The target was a bacterial pyridoxamine 5'-phosphate oxidase N-terminal domain-containing protein.

Target sequence: MLHKMKAFLKEKDMCVLATCLGGKPHCSLMAYVTDDAGEVVYMTTLKDTQKYMNLKENPQVSLLIDNRERMDISRDRTCALTVSGSYFPPMDPQEKKSILSKISQKHSHLAQLVNDPRAEVLCIRIESFLLLEGALDAHFERVS

Starting binder sequence: SQLEELKEELEERLEELKKLNPSDPENRVIHEGAIERIEELIKEAKNADPGDDPKYIEKLAKMIQAADMALWQIRAEMALDDNQ

The predicted pose of the binder on its target:
């Protein structure tokens, strides 16, 4: 099951990022990439955004990925993946540059964003997956 | 032709992007970058040799997807700004 959840995550390109500070939730639509193992999710945003400010104080996040855009499948075959995880910054400037390059290679519309001097990298360590398949099938896997 | 059809689809997305005027700093950077990348690819595709059609069909299809993602991200954030 875990391999299937990681495969679904690696095949998709956009998620909803949920952050929370002081009991106030915030959702953003984010382009992402992963590491090769499917254990870390990478995103980029500008440092003066609500999502970045929330993460600095509360690193706990939730990600939602689904395939509702697939018009060739029935509603009962749609999947939704919830990822629970924690934000951490990249280790050094070289890792930051490598991650930003990976983001721009997959998401060409973000080419100027990744080069902006205000750009920050969001690294998210995956802690658990919840996969919903149709209305009735739910699968939970803890990574760590 | 398939190539011409994809060029027209991408030009449509470019026109939709050009109608937007996001005020949020992150959305302005995404908006400007998307327009620049789309304009570059359209220019390249106009100058392509006929033997390169399969390569440009793939590039155009991927850029249409990227343009749709940019439109979605920018419009969602603009709707929130309008209600602030």
């Amino acid at each position: 099951m875990l391999h299937k959840m990681k495969a679904f995550l690696k095949e998709k390109d956009m998620c909803v990022l949920a952050t929370c500070l002081g009991g106030k939730p915030h959702c953003s639509l984010m382009a992402y990439v992963t590491d090769d193992a499917g254990e870390v999710v990478y995103m980029t945003t500008l440092k003066d955004t609500q999502k970045y400010m929330n993460l600095k104080e509360n690193p706990q996040v939730s990600l939602l990925i689904d395939n509702r855009e697939r018009m060739d499948i029935s509603r009962d075959r749609t999947c939704a993946l919830t990822v629970s995880g924690s934000y951490f910054p990249p280790m050094d400037p070289q890792e930051k540059k490598s991650i930003l390059s990976k983001i721009s290679q997959k998401h060409s519309h973000l080419a100027q964003l990744v080069n902006d001097p205000r750009a920050e990298v969001l690294c998210i360590r995956i802690e658990s997956f919840l996969l919903l398949e149709g209305a009735l099938d739910a699968h939970f896997e803890r990574v760590s | 032709s398939q190539l011409e059809e994809l060029k027209e689809e991408l030009e449509e997305r470019l026109e939709e992007l050009k109608k937007l005027n996001p005020s949020d700093p992150e959305n302005r950077v995404i908006h400007e970058g998307a327009i620049e990348r789309i304009e570059e690819l359209i220019k390249e595709a106009k100058n392509a040799d006929p033997g390169d059609d399969p390569k440009y069909i793939e590039k155009l299809a991927k850029m249409i997807q990227a343009a749709d993602m940019a439109l979605w991200q920018i419009r969602a954030e603009m709707a929130l700004d309008d209600n602030q």

All structures and binding effects described here were predicted rather than measured, and experiments might show otherwise.

## Mutant 1

Glu26Gln and Val29Gln altered helix 2 of the starting binder, the first baseline. Glu26 had hydrogen-bonded to the target's Thr45 and Leu46 backbone, formed a salt bridge with Lys51, and lain against Thr49 and Leu113. Val29 had rested on the target's Gln112 and Leu113.

The mutant was predicted to bind far more weakly, and no reliable complex emerged. Losing the charge opposite Lys51 and placing a polar amide against Leu113 may both have been costly.

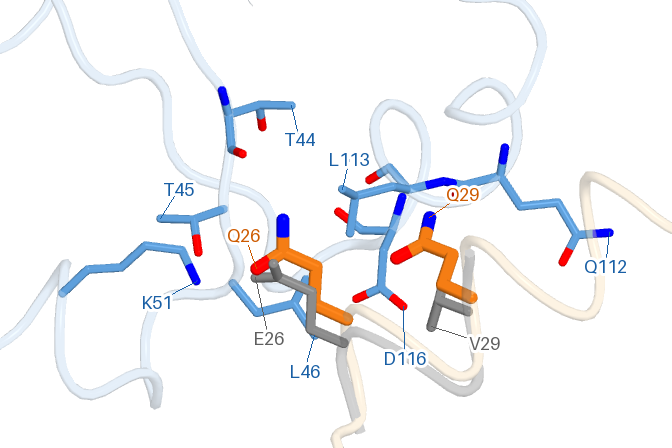
Glu26Gln and Val29Gln overlaid on the baseline pose near target Thr45, Lys51 and Leu113, with old side chains in gray, new ones in orange and target residues in blue. Throughout, dashed lines are the polar contacts of just the one model drawn; the text goes by what most predictions agree on, which may be fewer bonds.

## Mutant 2

Val29Ala and Ile30Thr in helix 2 were combined with Ala66Asn in helix 3. Val29 and Ile30 had together covered the target's Leu110, Gln112 and Leu113, while Ala66 had touched its His109.

Predicted binding was much weaker, and the binder's placement was uncertain. Smaller or more polar side chains probably covered the target leucines poorly, although Asn66 may also have contributed.

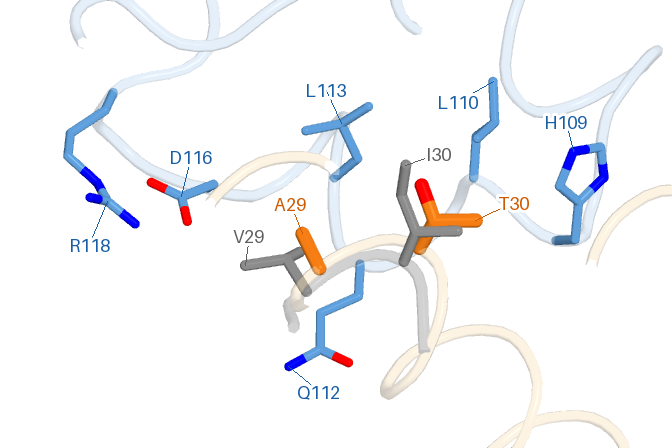
Val29Ala and Ile30Thr beside target Leu110, Gln112 and Leu113.

## Mutant 3

Val29Leu lengthened the side chain facing the target's Gln112 and Leu113, and Ala66Asp added a carboxylate next to its His109.

This pair was predicted to bind far more tightly and became the baseline. Leu29 kept the valine's contacts and also reached the target's Leu46 and Asp116. Asp66 stayed against His109 and hydrogen-bonded to target Ser108, while binder Lys62 gained a hydrogen bond to the target's Lys106 backbone. Fuller nonpolar packing and new polar anchoring were both plausible causes.

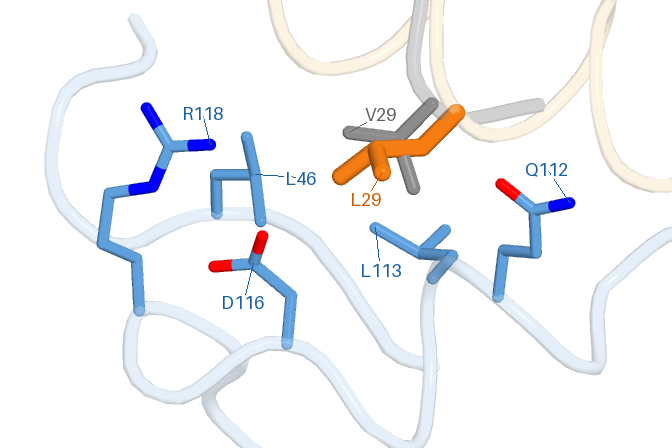
Val29Leu among target Leu46, Gln112, Leu113 and Asp116.

## Mutant 4

Glu26Asp shortened the acid held by the target's Thr45, Leu46 and Lys51. Glu36Gln neutralized a helix 2 residue that had hydrogen-bonded to target Gln112.

The mutant was expected to bind much more weakly than the baseline. Asp26 preserved the hydrogen bonds and salt bridge but no longer packed against Leu46, and Gln36 only grazed Gln112. Glutamate's extra methylene, the bond to Gln112, or both may therefore have mattered.

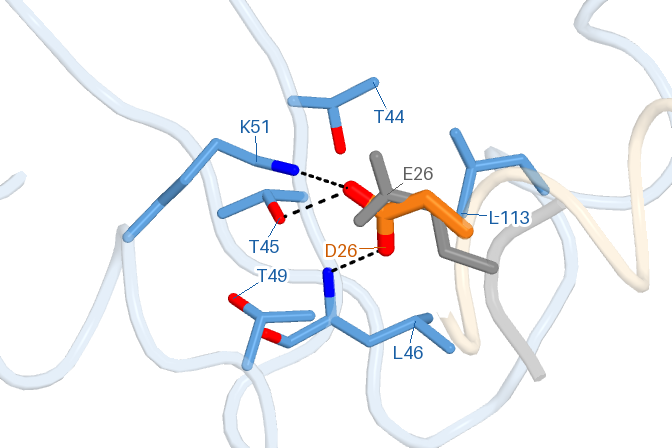
Glu26Asp near target Thr45, Leu46, Lys51 and Leu113.

## Mutant 5

Glu26Arg reversed the charge paired with target Lys51. Asp66Thr replaced the acid that had bonded to the target's Ser108 and touched His109.

Far weaker binding was predicted, without a dependable pose. Arginine would be expected to repel Lys51, and the branched threonine might have reached Ser108 less readily while also suiting a helix less well.

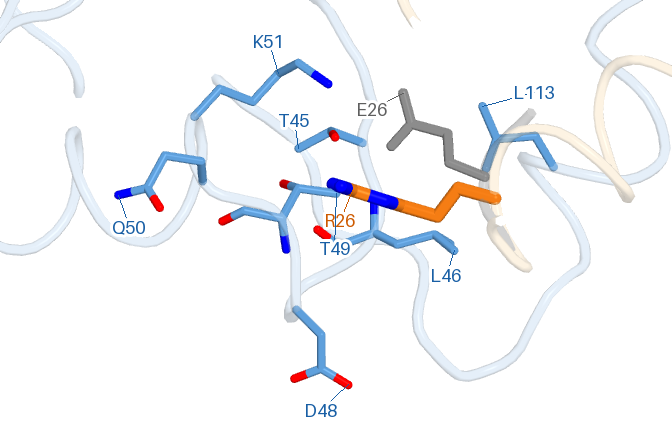
Glu26Arg overlaid on the baseline pose near target Thr45, Leu46 and Lys51.

## Mutant 6

Pro25Arg and Glu32Lys lay in helix 2, and Asp49Lys in a binder loop. Pro25 had brushed the target's Leu46 and Arg118, Glu32 had brushed its Gln112, and Asp49 had made no lasting contact.

Predicted binding was essentially unchanged, and the baseline was kept. Arg25 packed against Leu46 and Arg118 and formed a salt bridge with target Asp116, while Lys32 settled against Gln112. Repulsion between Arg25 and Arg118 may have offset these additions.

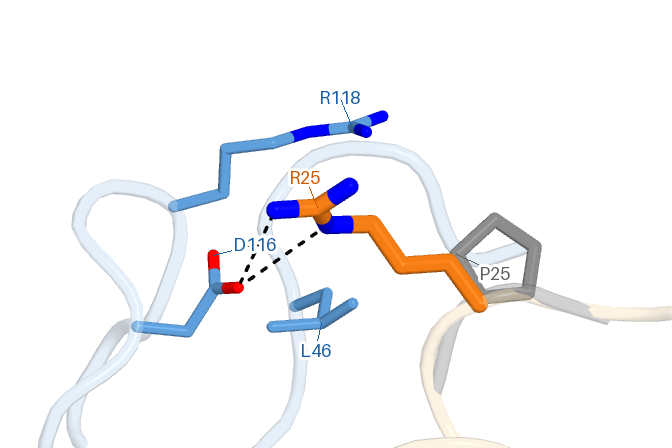
Pro25Arg beside target Leu46, Asp116 and Arg118.

## Mutant 7

Leu29Phe enlarged the binder residue lying among the target's Leu46, Gln112, Leu113 and Asp116. In helix 3, Lys62Leu replaced the donor to the target's Lys106 backbone. Gln73Asn shortened a residue that had packed on target Met14 and Leu29 and hydrogen-bonded to the latter's backbone and to His109.

The combination was predicted to bind much more weakly, with no convincing arrangement of the chains. The ring may have been too bulky, leucine could not replace lysine's hydrogen bond, and asparagine may have fallen short of glutamine's partners.

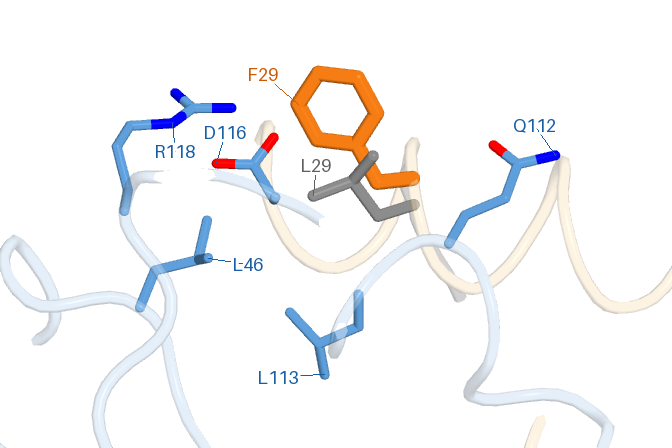
Binder Leu29Phe overlaid on the baseline pose near target Leu46, Leu113 and Asp116.

## Mutant 8

Glu26Tyr, Gly33Met and Met69Arg each introduced a larger side chain. Glu26 had engaged the target's Thr45, Leu46 and Lys51, and Gly33 in helix 2 had skimmed its His109 and Gln112. Met69 in helix 3 had lain across target Asp13, Met14 and His109.

Binding was predicted to be far weaker, and the complex could not be modelled with confidence. Tyrosine removed the salt bridge, methionine may have crowded the gap left by glycine, and arginine put a charge against Met14.

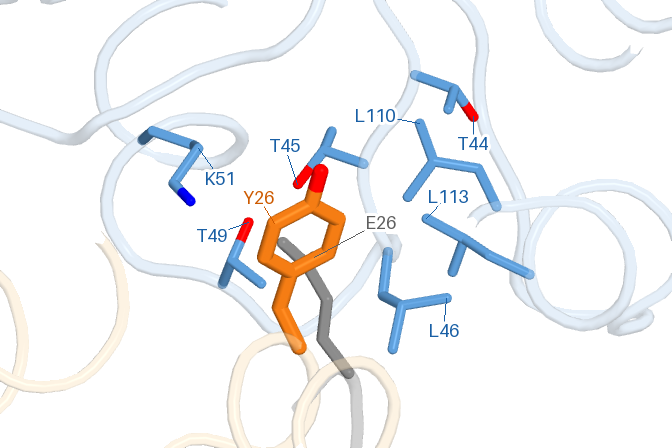
Glu26Tyr near target Thr45, Leu46, Lys51 and Leu113.

## Mutant 9

Glu26Asp was combined with Leu29Gln and Ala34Ile, all in helix 2. Binder Glu26 and Leu29 had both packed against the target's Leu46 and Leu113, whereas Ala34 had scarcely reached its His109.

This mutant was predicted to bind far more weakly. Asp26 again kept its polar bonds but lost packing on Leu46. Gln29 hydrogen-bonded to target Asp116 but left Leu46 and Gln112, and binder Lys62 lost its backbone bond. Ile34 gained packing on His109, as did binder Pro25 on target Leu46, Asp48 and Thr49. These gains apparently did not replace the fit of the original residues.

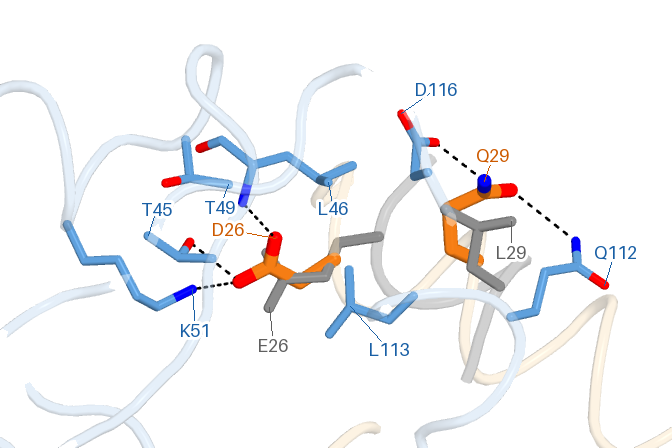
Glu26Asp and Leu29Gln near target Leu46, Lys51, Leu113 and Asp116.

## Mutant 10

Leu29Met exchanged the branched side chain against the target's Leu46, Gln112, Leu113 and Asp116 for a linear one. Met63Tyr changed a helix 3 residue in faint contact with target Ser108 and His109.

The prediction was for much weaker binding. Met29 retained only Leu113 and Asp116, binder Ile30 lost contact with Leu113, and Tyr63 packed on Ser108. Shape may have mattered at position 29 as well as hydrophobicity, though the tyrosine could also have shifted the binder.

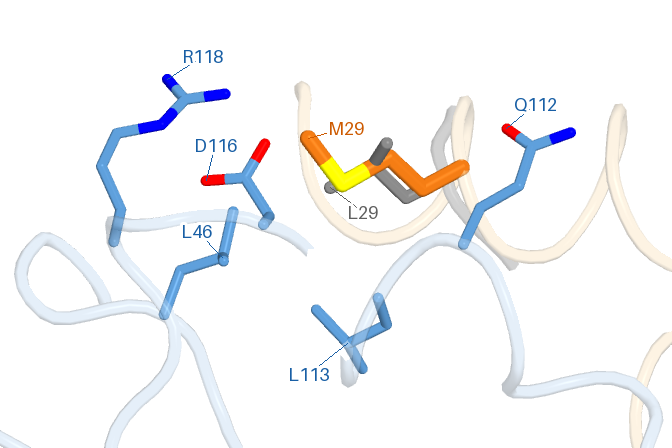
Leu29Met among target Leu46, Gln112, Leu113 and Asp116.

## Mutant 11

Glu26Ile replaced the acid bonded to the target's Thr45, Leu46 and Lys51. Ala34Pro changed a residue just touching target His109, and Ala70Gly a helix 3 residue packed against it.

The mutant was expected to bind far more weakly and lacked a credible pose. Isoleucine could make none of the glutamate's side-chain polar bonds, and proline and glycine probably destabilized their helices.

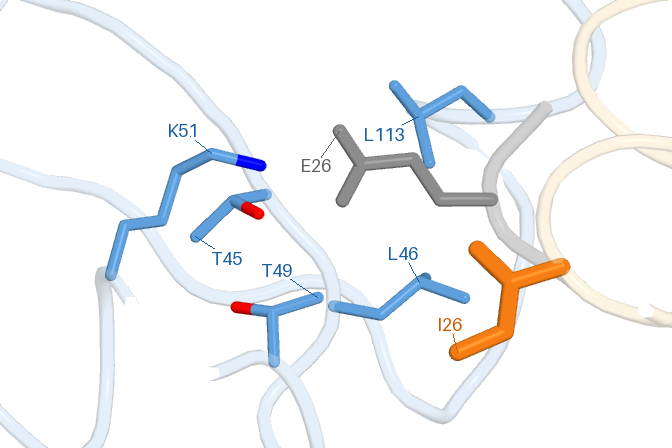
Glu26Ile overlaid on the baseline pose near target Thr45, Leu46 and Lys51.

## Mutant 12

Pro25Arg was joined by Arg37Gln in helix 2 and Ala76His in helix 3. Pro25 had grazed the target's Leu46 and Arg118, Arg37 had rested on its Ser108, and Ala76 had had no regular partner.

This mutant was predicted to bind more tightly and became the baseline. Arg25 packed on Leu46 and paired with target Asp116, still close to the like charge of Arg118. Gln37 covered the target's Ser108 and Ala111, His76 reached its Leu29, and binder Ala34 now packed on His109. Because Pro25Arg had brought no net gain in mutant 6, the wider coverage from Gln37 or His76 may have contributed, but neither was tested alone.

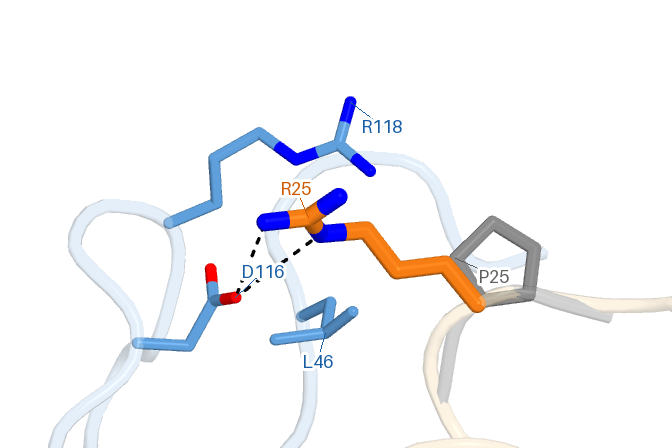
Pro25Arg next to target Leu46, Asp116 and Arg118.

## Mutant 13

Glu15Ala and Lys19Gly in helix 1 accompanied the loop mutation Asp49Lys. None of the original residues had consistently touched the target.

Predicted binding stayed about level, and the baseline stood. The replacements also remained clear of the target, which probably explained the tolerance.

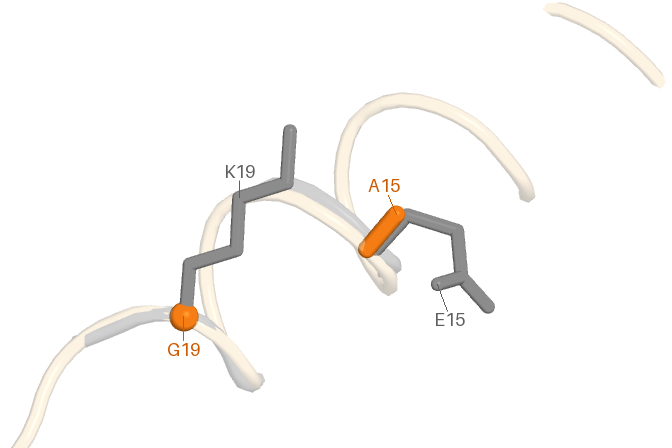
Glu15Ala and Lys19Gly, with no target residue near enough to show.

## Mutant 14

Lys18Gln and Lys19Gly in helix 1 were combined with Leu41Val in helix 2, all at positions without persistent target contacts.

The mutant was predicted to bind about as tightly as the baseline and was not carried forward. The new residues found no target partners either, suggesting that these positions had little bearing on recognition.

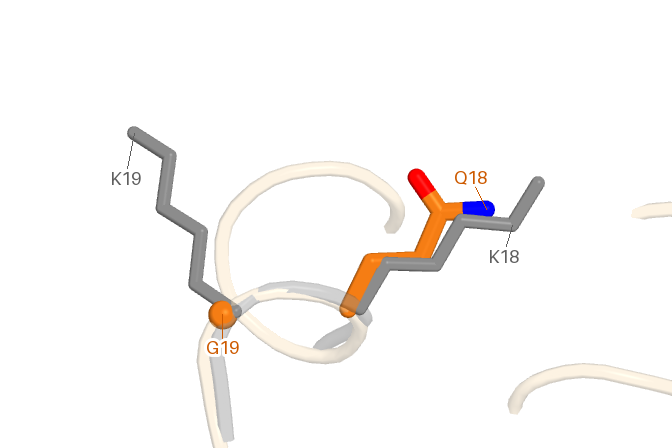
Lys18Gln and Lys19Gly, with no target residue within drawing range.

## Mutant 15

Asp66His, Trp72Ala and Gln73Met altered helix 3. Asp66 had bonded to the side chain and backbone of target Ser108, and Trp72 had packed on target Leu29. Gln73 had bonded to the target's Leu29 backbone and His109.

Weaker binding was predicted. His66 still touched His109 and Met73 still packed on target Met14 and Leu29, but neither retained any hydrogen bonds, and Ala72 hardly reached Leu29. Binder Ala34 and Ala70 also left His109, and Lys62 lost its backbone bond. The missing polar anchors probably loosened this side of the interface.

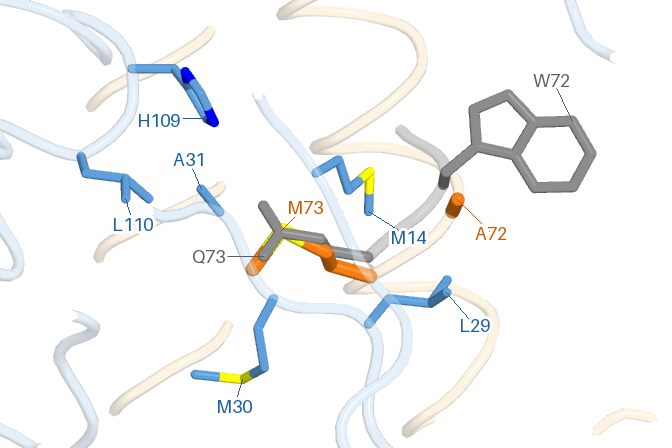
Gln73Met and Trp72Ala near target Met14, Leu29 and His109.

## Mutant 16

Arg25Ala, Glu26Pro and Glu36Lys replaced charged residues of helix 2. These had formed, respectively, a salt bridge with target Asp116, polar bonds to its Thr45, Leu46 and Lys51, and a hydrogen bond to its Gln112.

The mutant was predicted to bind much more weakly. Ala25 and Lys36 barely met the target, and Pro26 merely packed on its Leu46 and Thr49. The loss of polar pairing at all three positions was the likely cause.

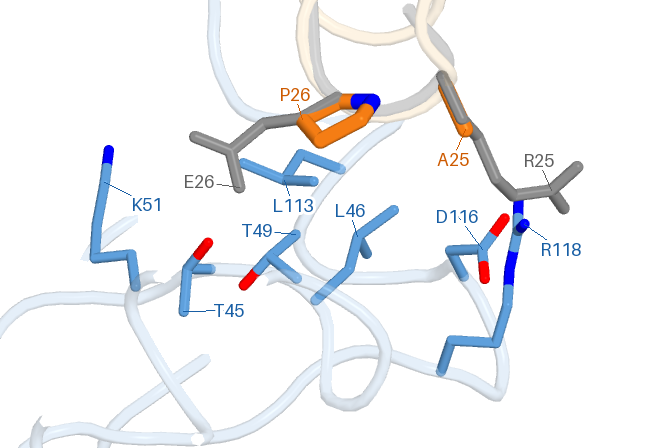
Glu26Pro and Arg25Ala near target Thr45, Leu46, Lys51 and Asp116.

## Mutant 17

Trp72Ala, Glu77Gln and Asp82Ala all lay in helix 3. Trp72 had rested on target Leu29, while neither acid had made a stable contact.

Tighter binding was predicted, and this mutant became the baseline. Ala72 only skimmed Leu29, and Gln77 and Ala82 stayed off the target, so the contacts did not explain the gain. The tryptophan appeared dispensable here, which pointed to Asp66His or Gln73Met as the likelier liability in mutant 15.

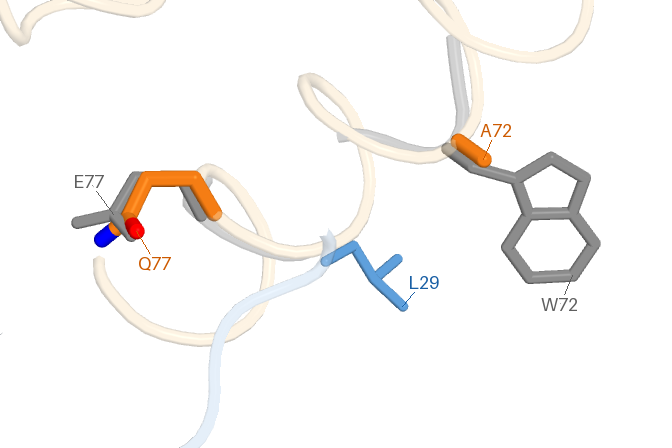
Trp72Ala and Glu77Gln, with target Leu29.

## Final design

Mutant 17 was the best design overall and was predicted to bind far more tightly than the starting binder, with a confidently modelled interface. It carried Pro25Arg, Val29Leu, Arg37Gln, Ala66Asp, Trp72Ala, Ala76His, Glu77Gln and Asp82Ala.

Final binder sequence: SQLEELKEELEERLEELKKLNPSDRENRLIHEGAIEQIEELIKEAKNADPGDDPKYIEKLAKMIQDADMALAQIRHQMALDANQ

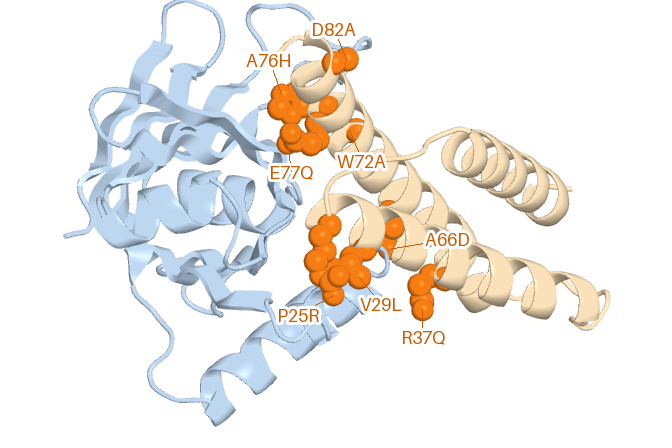
The final complex, with the target in pale blue, the binder in pale orange and side chains differing from the start as orange spheres.

On binder helix 2, the predictions favored glutamate at 26, which met the target's Thr45, Leu46 backbone and Lys51 while packing on Leu46. Every mutant replacing it was predicted to bind far more weakly, although each carried other mutations. Branched nonpolar side chains were preferred over the target leucines, with binder Leu29 on Leu113 and Ile30 on Leu110 and Leu113. Around them, Glu36 bonded to target Gln112, Gln37 covered Ser108 and Ala111, and Arg25 paired with Asp116, though its own benefit was uncertain.

On helix 3, the predictions favored hydrogen-bonding side chains: Asp66 for target Ser108, Lys62 for the Lys106 backbone, and Gln73 for the Leu29 backbone and His109. Binder Gln65, never varied, bonded to target Asp13. Met69 and the small Ala70 joined Ala34 of helix 2 around His109, and His76 covered target Leu29, with no apparent need for a large residue at 72.

The predictions argued against shortening, neutralizing or reversing the acid at 26, against polar, aromatic or unbranched residues at 29, and against giving up the hydrogen bonds at 36, 66 and 73. Proline or glycine within the contacting stretches of helix also appeared unfavorable, whereas the positions tested away from the interface tolerated change.